# Side-chain replacements in a nanobody against ketopantoate hydroxymethyltransferase

Target, ketopantoate hydroxymethyltransferase from Bacillota (possibly a single domain): MIPITFLEDVADYVDGRITKVVLNGYYEITDFDVKQVREGIINMEYKVHNGAVPLITLIELRDSSNNVISSNNVYVPITTDTIITQTIRVKEG

Starting nanobody: QVQLVESGGGSVQAGGSLRLSCAASGSISSFNLMAWFRQAPGKGREGVAVIYAAGGSYDAVKGRFTISQDNAKNTLYLQMNSLKPEDTAMYYCAAAARPTSLGWDNLAGAIDYWGQGTQVTVSS

In silico complex, binder last:
Amino acid sequence: MIPITFLEDVADYVDGRITKVVLNGYYEITDFDVKQVREGIINMEYKVHNGAVPLITLIELRDSSNNVISSNNVYVPITTDTIITQTIRVKEG
Amino acid sequence: QVQLVESGGGSVQAGGSLRLSCAASGSISSFNLMAWFRQAPGKGREGVAVIYAAGGSYDAVKGRFTISQDNAKNTLYLQMNSLKPEDTAMYYCAAAARPTSLGWDNLAGAIDYWGQGTQVTVSS
Repeated sequence: MIPITFLEDVADYVDGRITKVVLNGYYEITDFDVKQVREGIINMEYKVHNGAVPLITLIELRDSSNNVISSNNVYVPITTDTIITQTIRVKEG
Repeated sequence: QVQLVESGGGSVQAGGSLRLSCAASGSISSFNLMAWFRQAPGKGREGVAVIYAAGGSYDAVKGRFTISQDNAKNTLYLQMNSLKPEDTAMYYCAAAARPTSLGWDNLAGAIDYWGQGTQVTVSS
């Protein structure tokens, strides 16, 4: 059993590695409204302005070297300024 | 250095179809996206359709145009259906090789390679 305090340290490490969101493999967002770790959960919020990406088909979280940390296929039409909320939960396997 | 060469333009009556092709001198699988733009007389260049290397595509004409690519032939396509006179323009193939904070409304600023264009004329 991995102690909860160590799982929280792992979550802090993952949060520190995430520096940007990349939509559809090309559109970068580096300005997060929320990016924090609470109880082993990484919470992120960021804005996608109307006119930035008319349809999101892929959301990636990447580090500063462009390594992909998380990848999700989606289908999100953007017709107004939209706030996207994501969470990552670190779990014992 | 990448070169993009469009073909398939021409004249067609309203309601007709055309298929544009864009041959690339380098591997198109290395681009983050490829796109078709168009420019009507007296107007700015506008994005028409985009295909992302990560998957997915979008067109600005309510599904009338379908963008696709064939990596084995290094070719980008635009299938244009239900053509209208307002679709008359010079059509350009475009590619972007790097991520950017420039979105759809400013996509032209993110383009690294442009073709020379092919004319599409739609008569009523």

The site comprised target strand residues Tyr26, Tyr27, Glu28, Leu58 and Arg62, with loop residues Asn24, Gly25, His49 to Pro54, Thr57 and Asn66. The nanobody's CDR3 formed backbone hydrogen bonds from Thr100 to target Tyr26 and Glu28, and from Trp104 and Asp105 to the target's Gly51–Ala52 segment. CDR1 lay against target Tyr26, and CDR2 against target Asn24, Pro54, Thr57 and Leu58.

All structures and outcomes here were computed, and real binding may differ. Numbering is sequential along each chain and follows no antibody scheme. Each trial made replacements in the template, the best nanobody up to that point.

## 1. Gly56→Gln/Gly103→Val

The predicted effect of Gly56→Gln/Gly103→Val on binding, judged against the template, was a reduction. Gly56 in CDR2 had grazed target Thr57, and Gly103 in CDR3 had grazed target Tyr26, Tyr27, Gly51 and Ala52. The variant had no reliable pose. Either new side chain may have crowded the interface or restricted its loop.

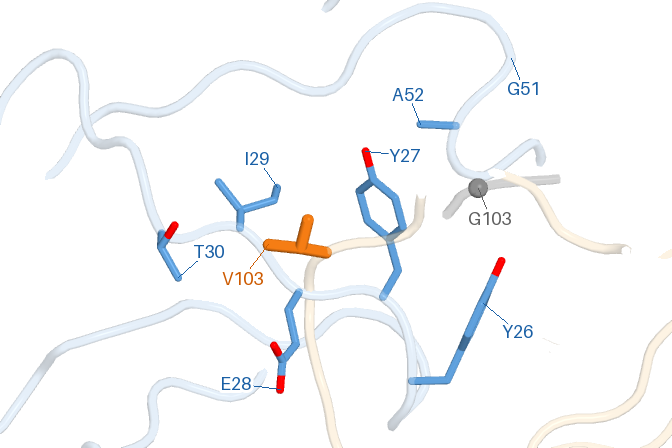
Gly103→Val overlaid on the template's pose near target Tyr26, Tyr27, Gly51 and Ala52, with the old residue gray, the new orange and the target blue. In every panel, a dashed line is a polar contact in that particular model; the text goes by what most predictions agree on, which may be fewer bonds.

## 2. Gly55→Tyr

As a result of Gly55→Tyr, predicted affinity was lost. The backbone of this CDR2 glycine had hydrogen-bonded to target Thr57, whereas the variant could not be placed with confidence. A large ring may not have fitted where the backbone came so close.

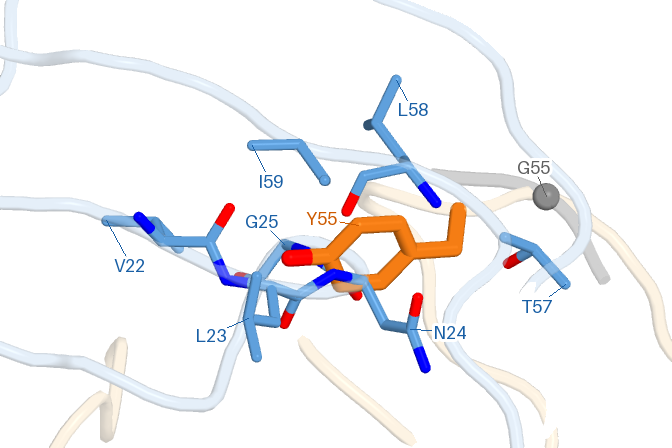
Gly55→Tyr overlaid on the template's pose near target Asn24, Thr57 and Leu58.

## 3. Ser57→Met/Leu102→Val

In the Ser57→Met/Leu102→Val variant, modelled recognition was poorer than in the template. Ser57 in CDR2 had only brushed target Leu55, and Leu102 in CDR3 target Tyr26 and Tyr27. No dependable pose emerged, and such light contacts did not explain the loss.

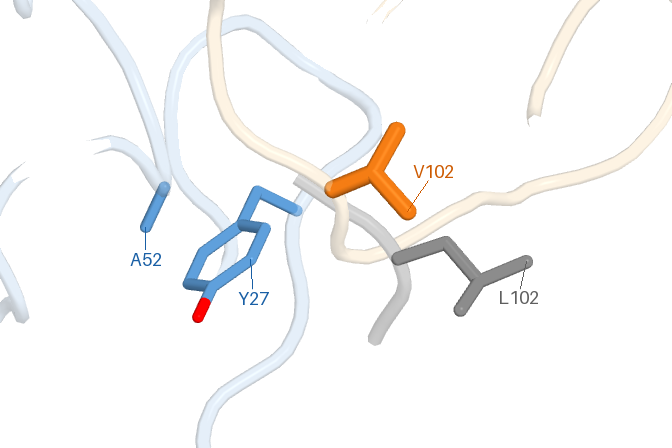
Leu102→Val beside target Tyr27 and Ala52.

## 4. Asn32→Leu

The computed effect of Asn32→Leu on binding was positive. In CDR1, the asparagine had skimmed target Gly25 and Tyr26, while leucine packed against Tyr26. A nonpolar side chain probably suited the aromatic ring better than an amide did. Leu32 entered the template.

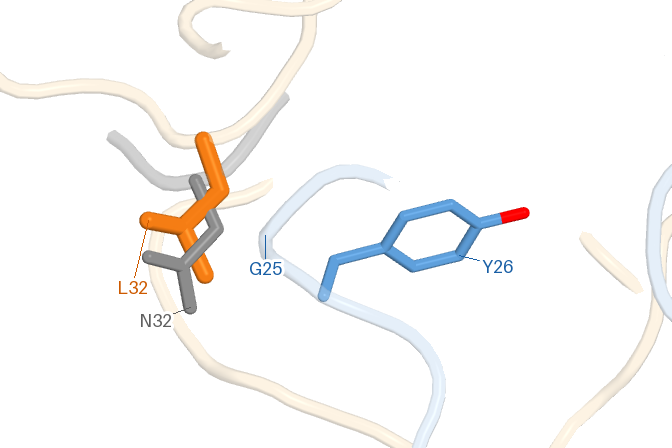
Asn32→Leu beside target Gly25 and Tyr26.

## 5. Ser101→Leu

Ser101→Leu gave what was predicted to be a much worse binder. The CDR3 serine had lightly touched target Tyr27 and Glu28, and with leucine the pose became uncertain. A branched, nonpolar group may have been a poor neighbor for the acidic glutamate.

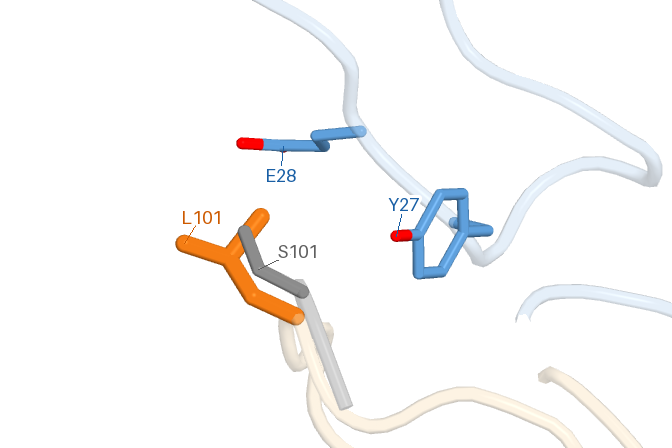
Ser101→Leu beside target Tyr27 and Glu28.

## 6. Tyr52→Trp/Tyr58→Met

Against the template, the expected effect of Tyr52→Trp/Tyr58→Met was a large reduction in binding. In CDR2, Tyr52 had rested on target Asn24 and Tyr26, and Tyr58 on target Pro54. No credible arrangement remained. Tryptophan may have been too bulky, but its effect could not be separated from methionine's.

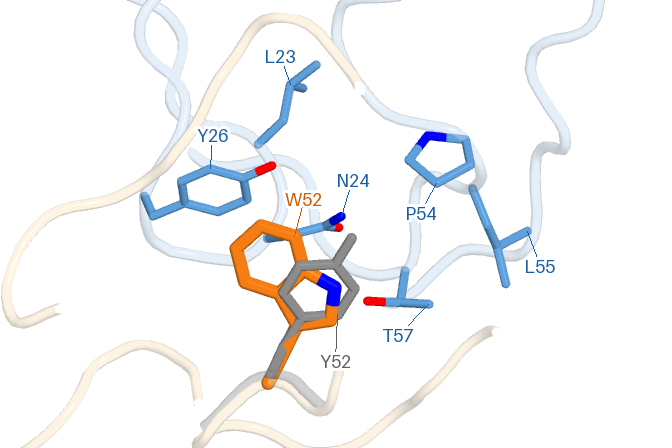
Tyr52→Trp overlaid on the template's pose near target Asn24, Tyr26 and Pro54.

## 7. Ser101→His/Leu102→Tyr

With Ser101→His/Leu102→Tyr, predicted affinity was gained. His101, like serine, only grazed target Tyr27 and Glu28. Tyr102 made a backbone hydrogen bond to target Tyr26, which leucine had merely brushed, and binder Asp105 gained a hydrogen bond to target His49. The pair may have seated CDR3 better, and both were carried forward. Histidine's acceptance suggested that size alone had not been leucine's problem at position 101.

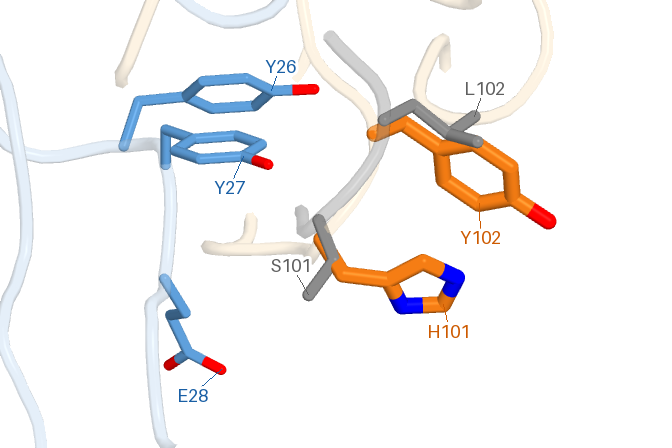
Ser101→His/Leu102→Tyr beside target Tyr26, Tyr27 and Glu28.

## 8. Tyr58→Leu

The Tyr58→Leu variant was modelled as recognizing the target less well than the template did. Leucine still packed on target Pro54. In CDR3, however, Thr100 and Tyr102 each lost a hydrogen bond to target Tyr26, although Pro99 and Thr100 gained packing against it. The CDR2 replacement may thus have shifted how the whole nanobody sat.

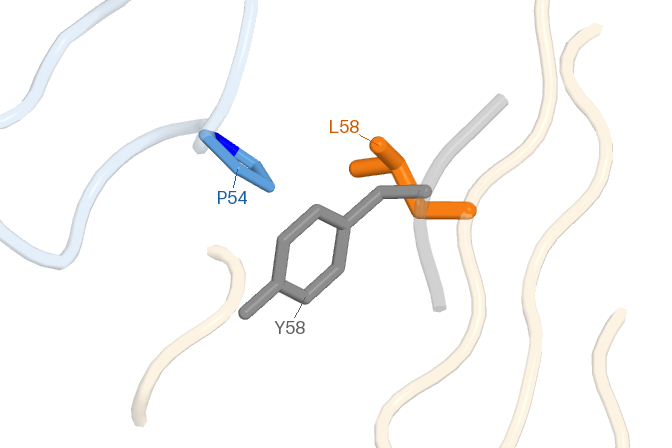
Tyr58→Leu beside target Pro54.

## 9. Gly56→Tyr/Tyr58→Trp/Gly103→Phe

The predicted effect of Gly56→Tyr/Tyr58→Trp/Gly103→Phe was strongly negative. Gly56 had skimmed target Thr57, Tyr58 had lain on target Pro54, and Gly103 had skimmed target Tyr27, Gly51 and Ala52. The variant found no reliable placement. Every replacement added bulk, so crowding was plausible, and the same glycines had been replaced in trial 1.

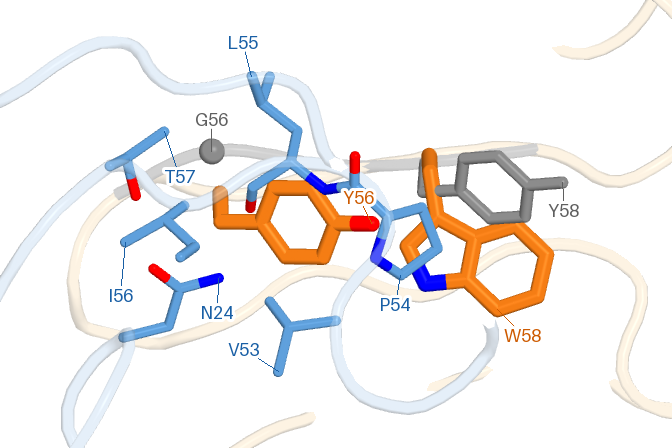
Gly56→Tyr/Tyr58→Trp overlaid on the template's pose near target Pro54, Leu55 and Thr57.

## 10. Tyr58→Phe/Ala110→Glu

Tyr58→Phe/Ala110→Glu was expected to make a far worse binder. Tyr58 had packed against target Pro54, and Ala110 in CDR3 against target Tyr26, but the variant's pose was unresolved. Phenylalanine removed only a hydroxyl, so a charge at the nonpolar alanine contact seemed the likelier cause, though neither was tested alone.

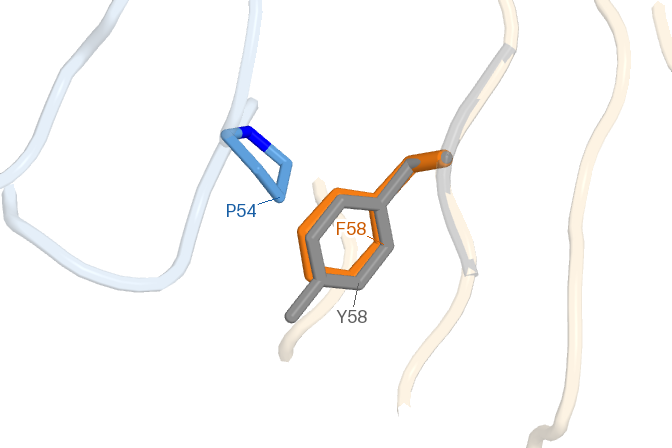
Tyr58→Phe overlaid on the template's pose near target Pro54.

## 11. His101→Asp/Asp105→Ala

The computed effect of His101→Asp/Asp105→Ala, relative to the template, was a steep reduction in binding, with no trustworthy pose. His101 had grazed target Tyr27 and Glu28, and an aspartate there might have repelled the glutamate. Asp105 had hydrogen-bonded to target His49 and held target Gly51 through backbone bonding and packing. Alanine had no polar side chain to offer the histidine.

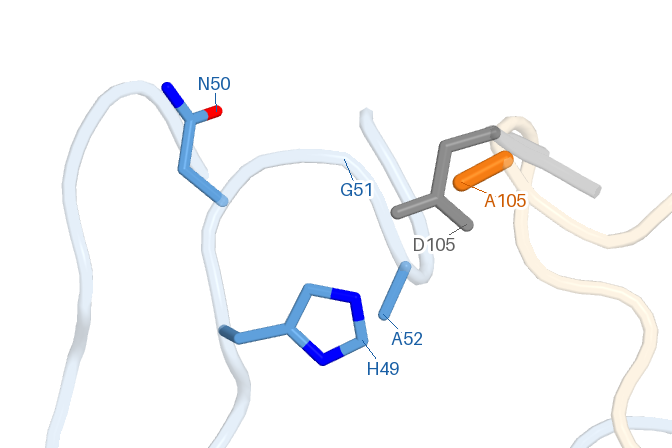
Asp105→Ala overlaid on the template's pose near target His49 and Gly51.

## 12. Tyr102→Trp/Asp105→Asn

As a result of Tyr102→Trp/Asp105→Asn, much predicted affinity was lost. Tyr102 had bonded through the backbone to target Tyr26, and Asp105 had engaged target His49 and Gly51. The variant could not be positioned reliably. Asparagine kept aspartate's shape without its charge, which may have mattered, but so may the larger ring at 102.

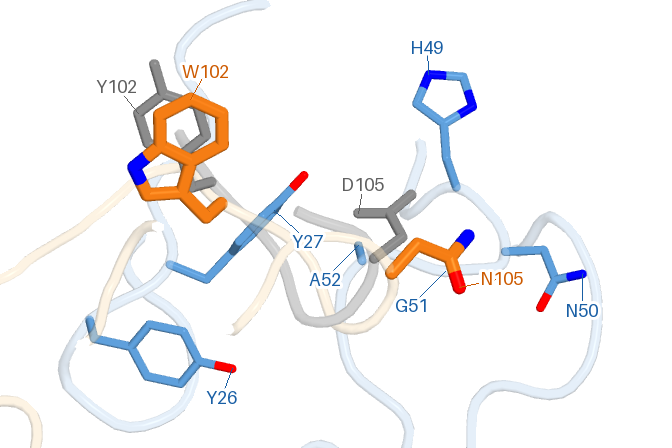
Tyr102→Trp/Asp105→Asn beside target Tyr26, Tyr27, His49 and Gly51.

## 13. Ala54→Asn/Ser57→Gly/Asp105→Thr

In the Ala54→Asn/Ser57→Gly/Asp105→Thr variant, modelled recognition was far poorer than in the template, and no convincing pose appeared. In CDR2, Ala54 had packed on target Asn24 and Ser57 had brushed target Leu55. Losing the aspartate beside target His49 and Gly51 was again a possible cause, though again not isolated.

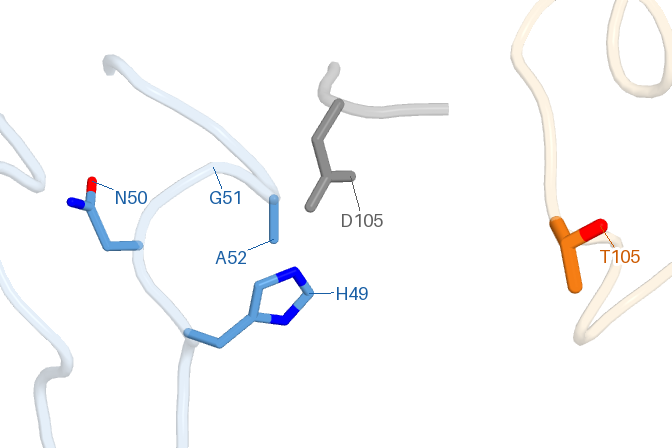
Asp105→Thr overlaid on the template's pose near target His49 and Gly51.

## 14. Tyr52→Glu/Ala54→Leu/Tyr58→Leu

The predicted effect of Tyr52→Glu/Ala54→Leu/Tyr58→Leu on binding was positive. Glu52 kept tyrosine's packing on target Asn24 and Tyr26 and added hydrogen bonds to both, as befits a carboxylate near an amide and a phenol. Leu54 retained alanine's contact with target Asn24 and reached target Leu58, a nonpolar partner. The binder's own Leu58 had no lasting contact, giving up target Pro54.

Elsewhere, binder Trp104 gained a hydrogen bond to target Tyr26, while Thr100 and Tyr102 each lost one, and binder Gly55 lost its bond to target Thr57. Since Tyr58→Leu alone had been unfavorable, the gain probably depended on position 52, position 54 or both. All three replacements entered the template.

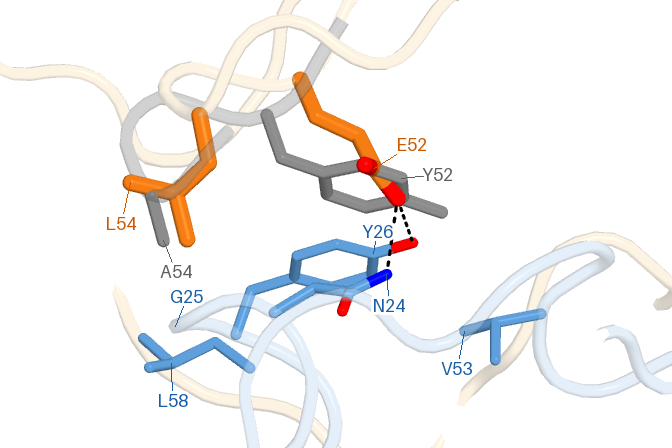
Tyr52→Glu/Ala54→Leu beside target Asn24, Tyr26 and Leu58.

## 15. Leu33→Asn/Thr100→Ser/Tyr102→Asn

Leu33→Asn/Thr100→Ser/Tyr102→Asn yielded a much weaker predicted binder, without a settled pose. Leu33 in CDR1 had packed on target Tyr26, Thr100 had paired with the backbone of target Tyr26 and Glu28, and Tyr102 had grazed target Tyr27. Asparagine at 33 may have spoiled the nonpolar contact, mirroring trial 4. Serine could in principle keep the backbone bonds, but lacks the branching that favors an extended chain.

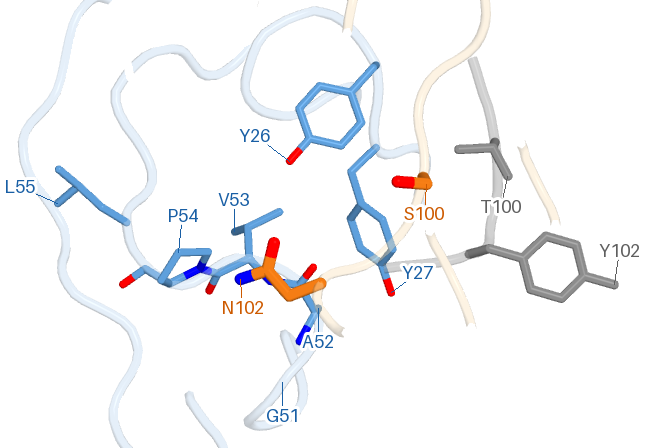
Thr100→Ser/Tyr102→Asn overlaid on the template's pose near target Tyr26 and Tyr27.

## 16. Ala96→Ile

The expected effect of Ala96→Ile on binding, judged against the template, was an improvement, and it was kept. Neither residue, at the base of CDR3, touched the target consistently, so contacts did not explain the gain. Isoleucine may have supported the loop from within.

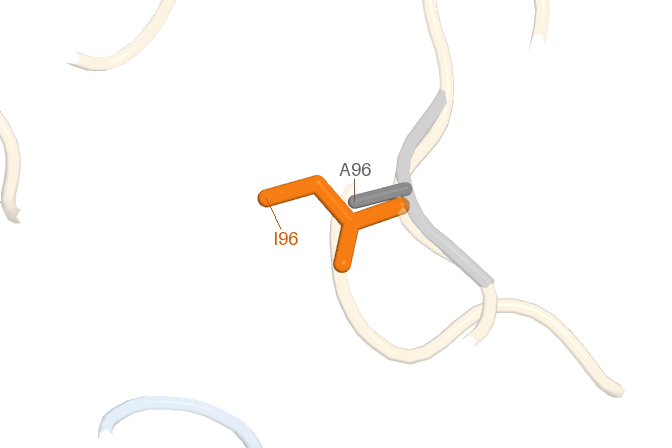
Ala96→Ile, with no target residue close enough to be drawn.

## The final design and what the target favors

The best design came from trial 16: QVQLVESGGGSVQAGGSLRLSCAASGSISSFLLMAWFRQAPGKGREGVAVIEALGGSLDAVKGRFTISQDNAKNTLYLQMNSLKPEDTAMYYCAAIARPTHYGWDNLAGAIDYWGQGTQVTVSS

It carried Asn32→Leu/Tyr52→Glu/Ala54→Leu/Tyr58→Leu/Ala96→Ile/Ser101→His/Leu102→Tyr. It was predicted to bind far better than the starting nanobody, with moderate confidence in the modelled interface.

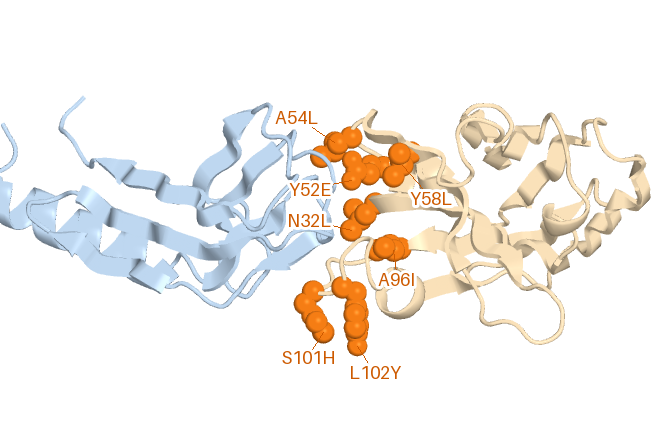
The final complex, with the target pale blue, the binder pale orange and side chains that differ from the start as orange spheres.

The predictions favored surrounding target Tyr26, with leucines at binder positions 32 and 33 for packing and Glu52 and Trp104 for hydrogen bonds. In CDR2, they favored Glu52 together with Leu54, which met target Asn24 and bridged to target Leu58. In CDR3, the favored design kept Pro99 against target Glu28, Thr100 paired with the target strand, Trp104 along target Gly51 to Pro54, and an acidic Asp105 at target His49 and Gly51. His101 with Tyr102 helped as a pair, and Ile96 helped without direct contact.

The clearest replacements to avoid, each tested alone, were tyrosine at binder position 55, leucine at 101, and leucine at 58 without the accompanying CDR2 changes. On evidence from combined replacements only, the predictions also disfavored enlarging binder Gly56 and Gly103, replacing Asp105, and putting polar or charged groups at 33 or 110.